The surface this binder covers on C-factor, a protein from the leotiomyceta fungi, is an exposed strand near the N-terminus, with a largely hydrophobic groove on one side and a helix on the other. The structures and binding outcomes here all come from computation, not measurement.

Target sequence: MRMALTVPGVLHTEKSPSQIDAEKALHSFRVNTLGPLLLLKHLAPFLPTRSSGPASHVSSSSDGCLPPHAVYAMMAARVGSISDNRLGGWYSYRASKAGVFQLAKTLDAYLQASSGERAMAVALHPGTVRTDFTRAFWDGGRREMLEPDDAAAKLLKVLCDLDVAEGRGRCWDWRGEEVVP

Starting binder, 73 residues: MTEKEALEVLKNLFARAIENDGKPSVVILDDDDEKDDFIFVELSSEDGVIEQTVYEVTGDPKNIKEVAKIRLN

A model of the two together, with the target as the first chain:
Amino acid sequence: MRMALTVPGVLHTEKSPSQIDAEKALHSFRVNTLGPLLLLKHLAPFLPTRSSGPASHVSSSSDGCLPPHAVYAMMAARVGSISDNRLGGWYSYRASKAGVFQLAKTLDAYLQASSGERAMAVALHPGTVRTDFTRAFWDGGRREMLEPDDAAAKLLKVLCDLDVAEGRGRCWDWRGEEVVP
Amino acid sequence: MTEKEALEVLKNLFARAIENDGKPSVVILDDDDEKDDFIFVELSSEDGVIEQTVYEVTGDPKNIKEVAKIRLN
């Protein structure tokens, strides 16, 4: 397996603690955190290890567009960053996406031992993307929204440009900038 | 296929996954034994069951074929 791109996503909004609903919160954690966790359980064995055969078929292409190492990428969100959390609210969504930062870091710690430079795990932040999921924000005075294909192109470029030593175990946005945990 | 062509397929699948907010998705490139396989996986969560539906992609991202359903929990 050379690349895996995990895209979770449900959003249930809560503006105050009284709006927290147990069933919606459970749904958020199941989809946004538990789903990615169970996926990495099943997919991680397919990542190359230190004992994997030569990467020559990976690096033999002359166009040099794909990185020579495997990438396991999980979609987080900026709102999952504790250091960036100034506004509050969205209790279950923020908590569920903070879990993805830990999943990327924890999986990468395992890959440092098992794979070395042959594979890395990262988290991604796509920015604000124009989808049905973000419809409520289309009129909110945001200056820049991405179309899905533009976000995909920018995030893939970020993944292709990351080196293992600098990029691994961190969250990266569509501009190639780190989202600090 | 070339790495540039593979990246274009990945981009189209990834864009589809990003747009598919109601169904969490996984895009996989399996570059094993000089062969490029693209796999698209959809997650569903219903009645406490987490299930993945696995699709094989043969060139055009719009031409996908279901090949498996797997319960994760």
């Amino acid at each position: 397996m050379r690349m895996a791109l995990t895209v979770p996503g449900v959003l249930h909004t809560e503006k105050s603690p009284s709006q927290i609903d147990a069933e919606k919160a459970l749904h958020s954690f199941r989809v946004n955190t538990l789903g990615p966790l169970l996926l990495l359980k099943h997919l991680a064995p397919f990542l190359p290890t230190r004992s994997s055969g030569p990467a020559s078929h990976v690096s033999s292409s002359s166009d040099g567009c794909l990185p020579p190492h495997a990438v396991y990428a999980m979609m987080a969100a900026r709102v999952g960053s504790i250091s960036d959390n100034r506004l509050g609210g969205w209790y279950s969504y923020r908590a569920s996406k903070a879990g993805v930062f830990q999943l990327a870091k924890t999986l990468d710690a395992y890959l440092q031992a098992s794979s070395g430079e042959r594979a890395m795990a990262v988290a991604l932040h796509p920015g604000t993307v124009r989808t049905d999921f973000t419809r409520a924000f289309w009129d909110g005075g945001r200056r820049e929204m991405l179309e899905p294909d533009d976000a995909a192109a920018k995030l893939l470029k970020v993944l292709c440009d990351l080196d293992v030593a600098e990029g691994r175990g961190r969250c990266w946005d569509w501009r190639g900038e780190e989202v600090v945990p | 296929m070339t790495e540039k062509e593979a990246l274009e397929v990945l981009k189209n699948l990834f864009a589809r996954a990003i747009e598919n907010d109601g169904k969490p998705s996984v895009v996989i490139l399996d570059d094993d034994d000089e062969k490029d396989d693209f796999i698209f996986v959809e997650l569903s969560s219903e009645d406490g069951v987490i299930e993945q539906t696995v699709y094989e992609v043969t060139g055009d991202p719009k031409n996908i074929k279901e090949v498996a359903k797997i319960r994760l929990n």

The binder's first helix lays L7, L10, F14 and I18 into the groove, while its first strand pairs with the target's through backbone hydrogen bonds from S25, V27 and L29. Substitutions always refer to the binder, and each design builds on the incumbent, the best one so far.

We begin with K11->R + I18->K + L72->H. Helix residue K11 rests on target A152, A153 and L156, I18 nestles among target M75, V129, P148, A151 and A152, and loop residue L72 grazes target L38. Here's the deal: predicted binding is far worse. No reliable pose emerges, so contacts can't explain it, though burying a charge in I18's nonpolar pocket is a plausible cause.

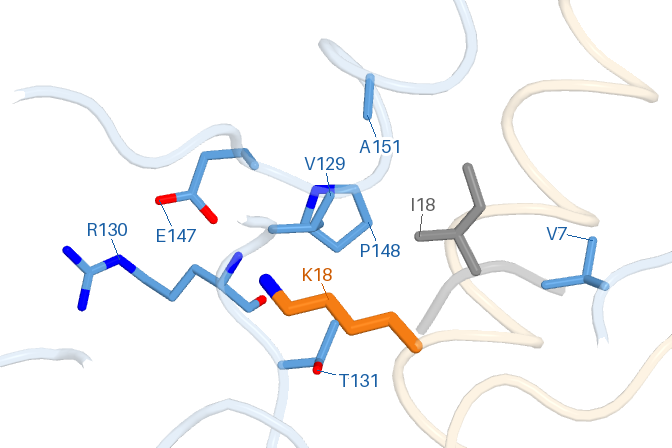
I18->K laid onto the earlier pose near target V129, P148 and A151, with the old side chain gray, the new one orange and target residues blue. Dashes in these pictures mark polar contacts in a single prediction; only those that persist from model to model count as bonds in the text.

Next is E3->N + I50->D. E3, early in the helix, makes a salt bridge to target R2 and a hydrogen bond to the target's L66 backbone; I50, in the third strand, brushes target R30. Carrying these, the binder roughly matches the incumbent in predicted strength. N3 hydrogen-bonds to target H57 instead, perhaps making up the loss, and D50 stays peripheral.

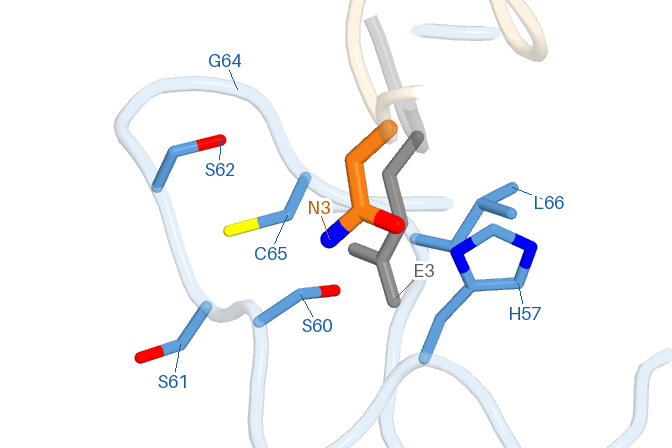
E3->N beside target H57, C65 and L66.

In A15->W + L29->R, helix residue A15 touches target D149, and L29 pairs with target R2 and M3. Should both be made, recognition is expected to stay about level. W15 adds contact with target P148, while R29 loses the backbone pairing, so gain and loss may cancel.

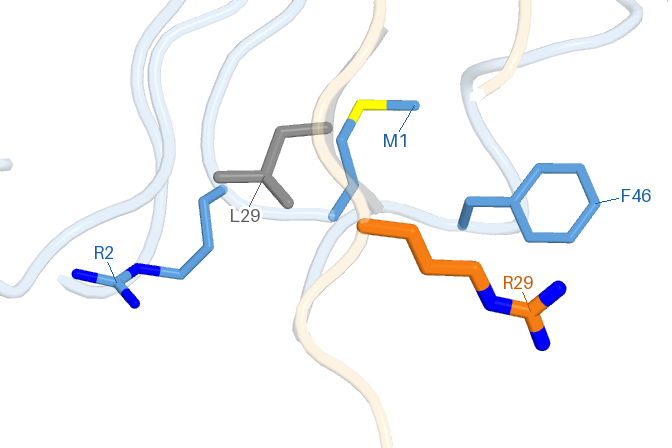
L29->R near target M1, R2 and F46, with the old binder laid onto the new pose.

E3->D + A6->K revisits the salt bridge to target R2 and changes a helix alanine with no steady contact. This variant is predicted to bind better and becomes the incumbent. D3 keeps the bridge and lies against target C65 and L66. K6 also reaches L66, and that added packing may outweigh placing a positive charge near R2.

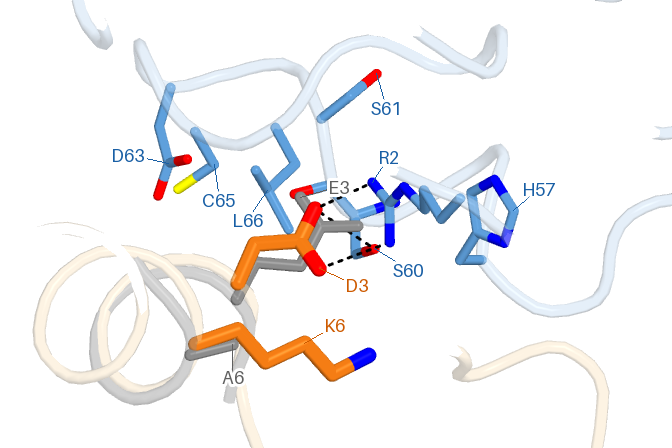
E3->D + A6->K around target R2, C65 and L66.

D3->L + D32->I replaces that bridging aspartate and a loop aspartate hydrogen-bonded to the target's M1 backbone. The modelled interaction is weaker than the incumbent's. L3 still touches target L66, but both polar links vanish and K6 loses its contacts. Greasy side chains seem a poor trade at this edge.

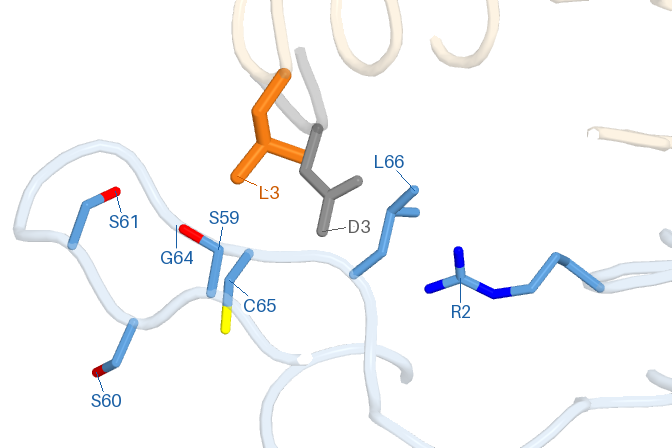
D3->L beside target R2, C65 and L66.

V41->L + S45->V alters the second strand, where V41 has no steady contact and S45 skims target H27, R30 and V31. Predicted recognition improves, and both carry forward. V45 settles against target H27 and R30, L41 just reaches target L39, and binder N73 gains backbone hydrogen bonds to target K41 and H42. Valine's packing and its liking for strands could both help.

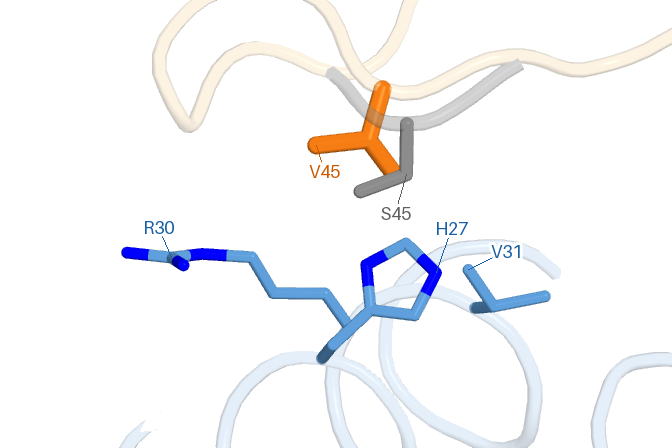
S45->V facing target H27, R30 and V31.

Now take L7->F + L29->R. L7 fits against target C65, L66, L156 and C160, and L29 leans on target R2. The prediction is worse binding. F7 loses C65; R29 keeps its backbone pairing this time but stops packing on R2, and binder D30 and D32 let go of target M1. The ring may fit poorly, or arginine may dislike a like-charged neighbor.

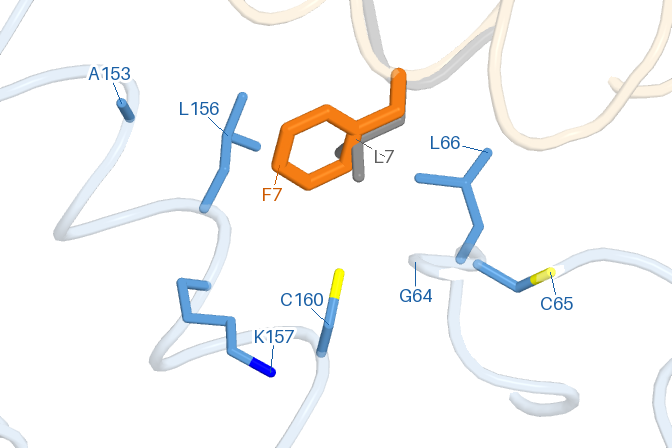
L7->F among target C65, L66, L156 and C160.

In E19->K + Q52->A + D60->N, helix residue E19 touches target P148, Q52 in the third strand grazes target L39, and loop residue D60 makes no steady contact. The computed interaction is stronger, giving a new incumbent. K19 still touches P148, and neither A52 nor N60 holds the target, so the contacts don't explain it. Making this acidic binder less negative might contribute.

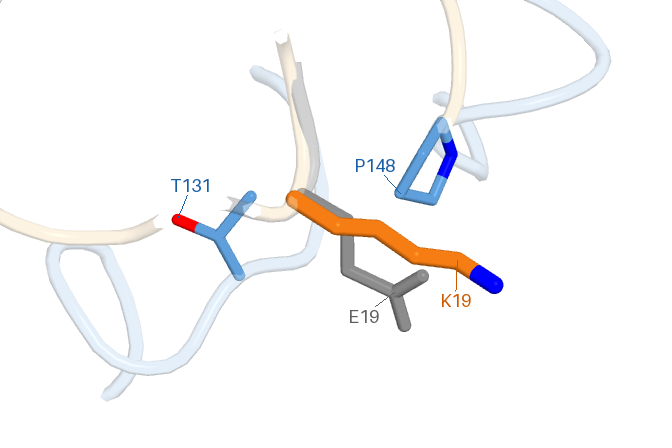
E19->K near target T131 and P148.

S25->K + E34->M changes a residue whose backbone pairs with target V7, plus a loop residue without steady contact. Recognition is expected to continue essentially unaltered. K25 keeps the pairing, which needs no particular side chain, and M34 stays free. Binder D21 loses its hydrogen bonds to the target at no evident net cost.

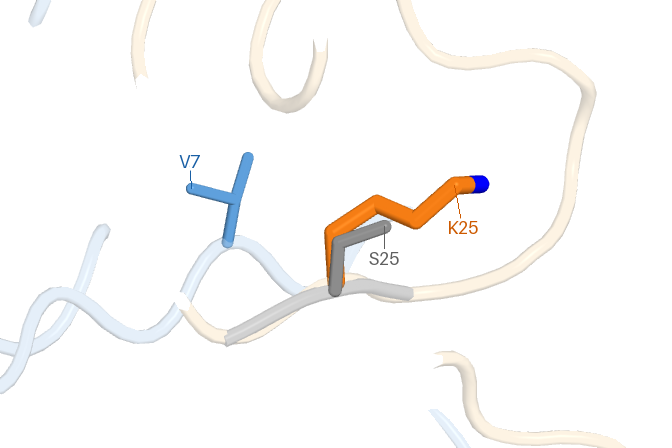
S25->K beside target V7.

Then comes D21->N + P24->L + V27->M. In the loop after the helix, D21 hydrogen-bonds to target T131 and the backbone of D132 and F133, and P24 sits on target P8 and V31. V27 pairs with target L5. The upshot is worse predicted binding. N21 leaves its partners, L24 spreads over target T6 through P8, G35, P36 and L39, and M27 keeps its pairing. The loop makes new backbone bonds to target G9, so losing proline may reshape it unfavorably.

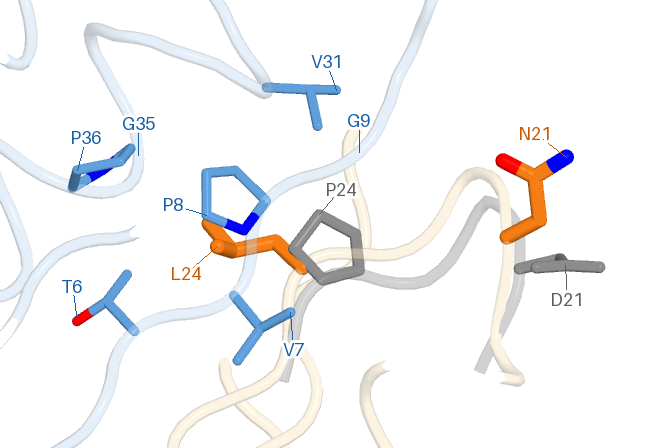
P24->L + D21->N near target T6, P8, G9 and V31.

S25->I + V45->S + N60->D touches the pairing with target V7, the packing on target H27 and R30, and a noncontacting loop position. With these, the modelled interaction weakens. I25 still pairs and D60 stays free, but S45 scarcely reaches R30. That lost packing is the most visible suspect, though not an isolated one.

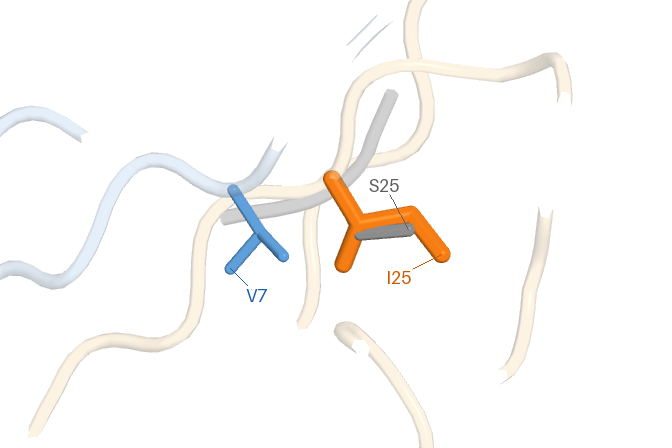
S25->I beside target V7.

In K6->A + K19->E + D31->P, the lysines touch target L66 and P148, respectively, while loop residue D31 bridges to target R2 and hydrogen-bonds to target S56 and H57. Recognition is predicted to deteriorate. A6 hardly meets L66, E19 keeps P148, and P31 retains only packing on R2. Losing D31's polar network probably hurts, but two earlier substitutions are also undone.

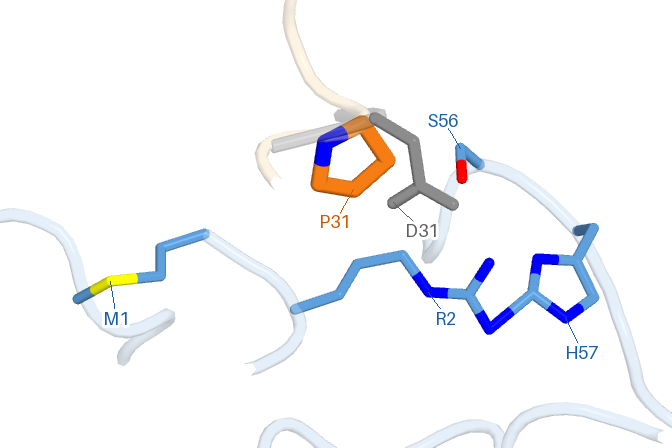
D31->P near target R2, S56 and H57.

For K19->F + E34->Y + V45->Q, the old contacts are target P148, nothing steady, and target H27 and R30, respectively. This one is predicted to bind about the same. F19 keeps P148, Y34 reaches target S56 and S59, and Q45 packs against target R30 and hydrogen-bonds to its backbone. These positions appear fairly accommodating.

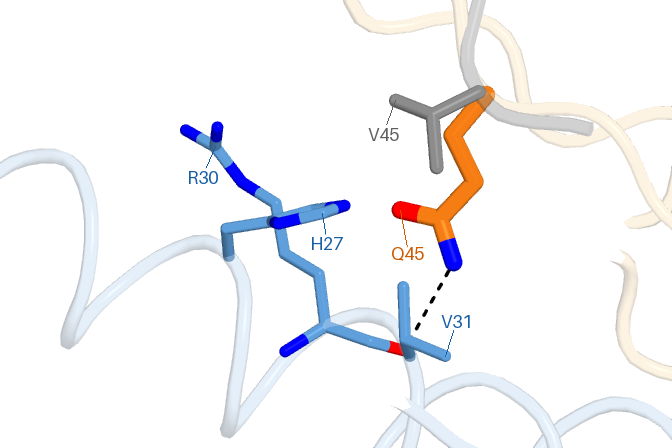
V45->Q facing target H27, R30 and V31.

D21->P + L29->I changes the link to target T131 through F133 and the strand residue against target R2. The computed interaction falls below the incumbent's. P21 touches target T131 and F133 without hydrogen bonds. I29 stays paired and adds target L66, but binder D31 loses its bridge to R2. Either substitution could be distorting the nearby backbone.

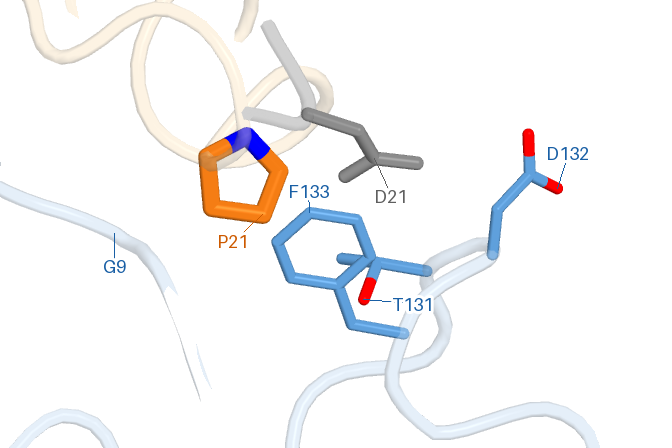
D21->P near target T131, D132 and F133.

D21->G + E34->D + I64->M removes the same aspartate and changes two residues without steady contacts, one in a loop and one in the fourth strand. Predicted recognition holds about level. G21 only grazes target G9, D34 grazes target S56, and M64 stays clear. D21's hydrogen bonds look dispensable, so losing them probably doesn't explain the earlier setbacks.

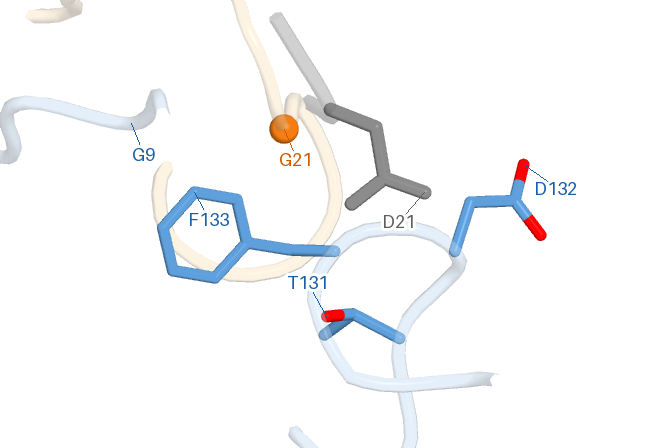
D21->G near target G9, T131 and F133.

In I18->H + I28->Q, I18 now fills the pocket of target V7, V129, P148, A151 and A152, and strand residue I28 lies on target M1 and L43. Predicted binding is far worse. H18 picks up target P8 but loses V7, A151 and A152, and Q28 loses L43. Polar side chains likely suit these hydrophobic sites poorly.

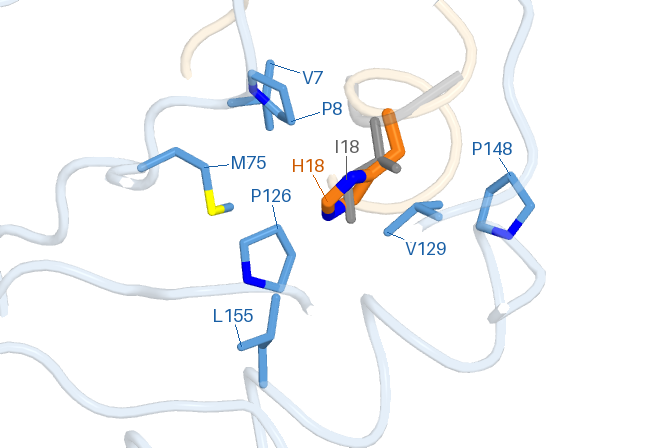
I18->H among target V7, P8, V129 and P148.

The overall best carries E3->D + A6->K + E19->K + V41->L + S45->V + Q52->A + D60->N. It has a confidently modelled interface and is predicted to bind far better than the start.

Final sequence: MTDKEKLEVLKNLFARAIKNDGKPSVVILDDDDEKDDFIFLELSVEDGVIEATVYEVTGNPKNIKEVAKIRLN

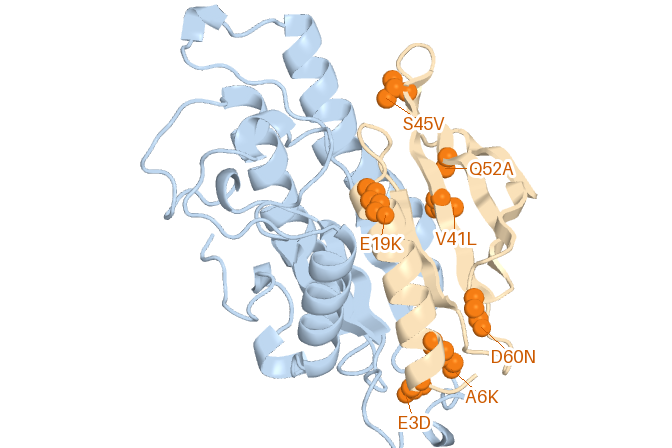
The final complex, with the target pale blue, the binder pale orange and side chains that differ from the start as orange spheres.

For this target, the predictions favor a hydrophobic helix face beside a paired strand. Keep binder L7, L10, F14 and I18 nonpolar, remembering that L10 and F14 are never varied here. Both large drops include a polar or charged residue at 18, though never alone. Preserve the backbone pairing at 25, 27 and 29, with a hydrophobic 28 against target M1 and L43.

Around target R2 and H57, the models favor polar partners at binder 3 and 31, aspartates in the best design, with K6 reaching target L66. Binder 45 does well with valine or glutamine against target R30, while 19 and 34 allow variety. Be wary of greasy residues at 3 and 32, a ring at 7, new prolines at 21 or 31, and removing P24, each of which appears in a combination predicted to bind worse.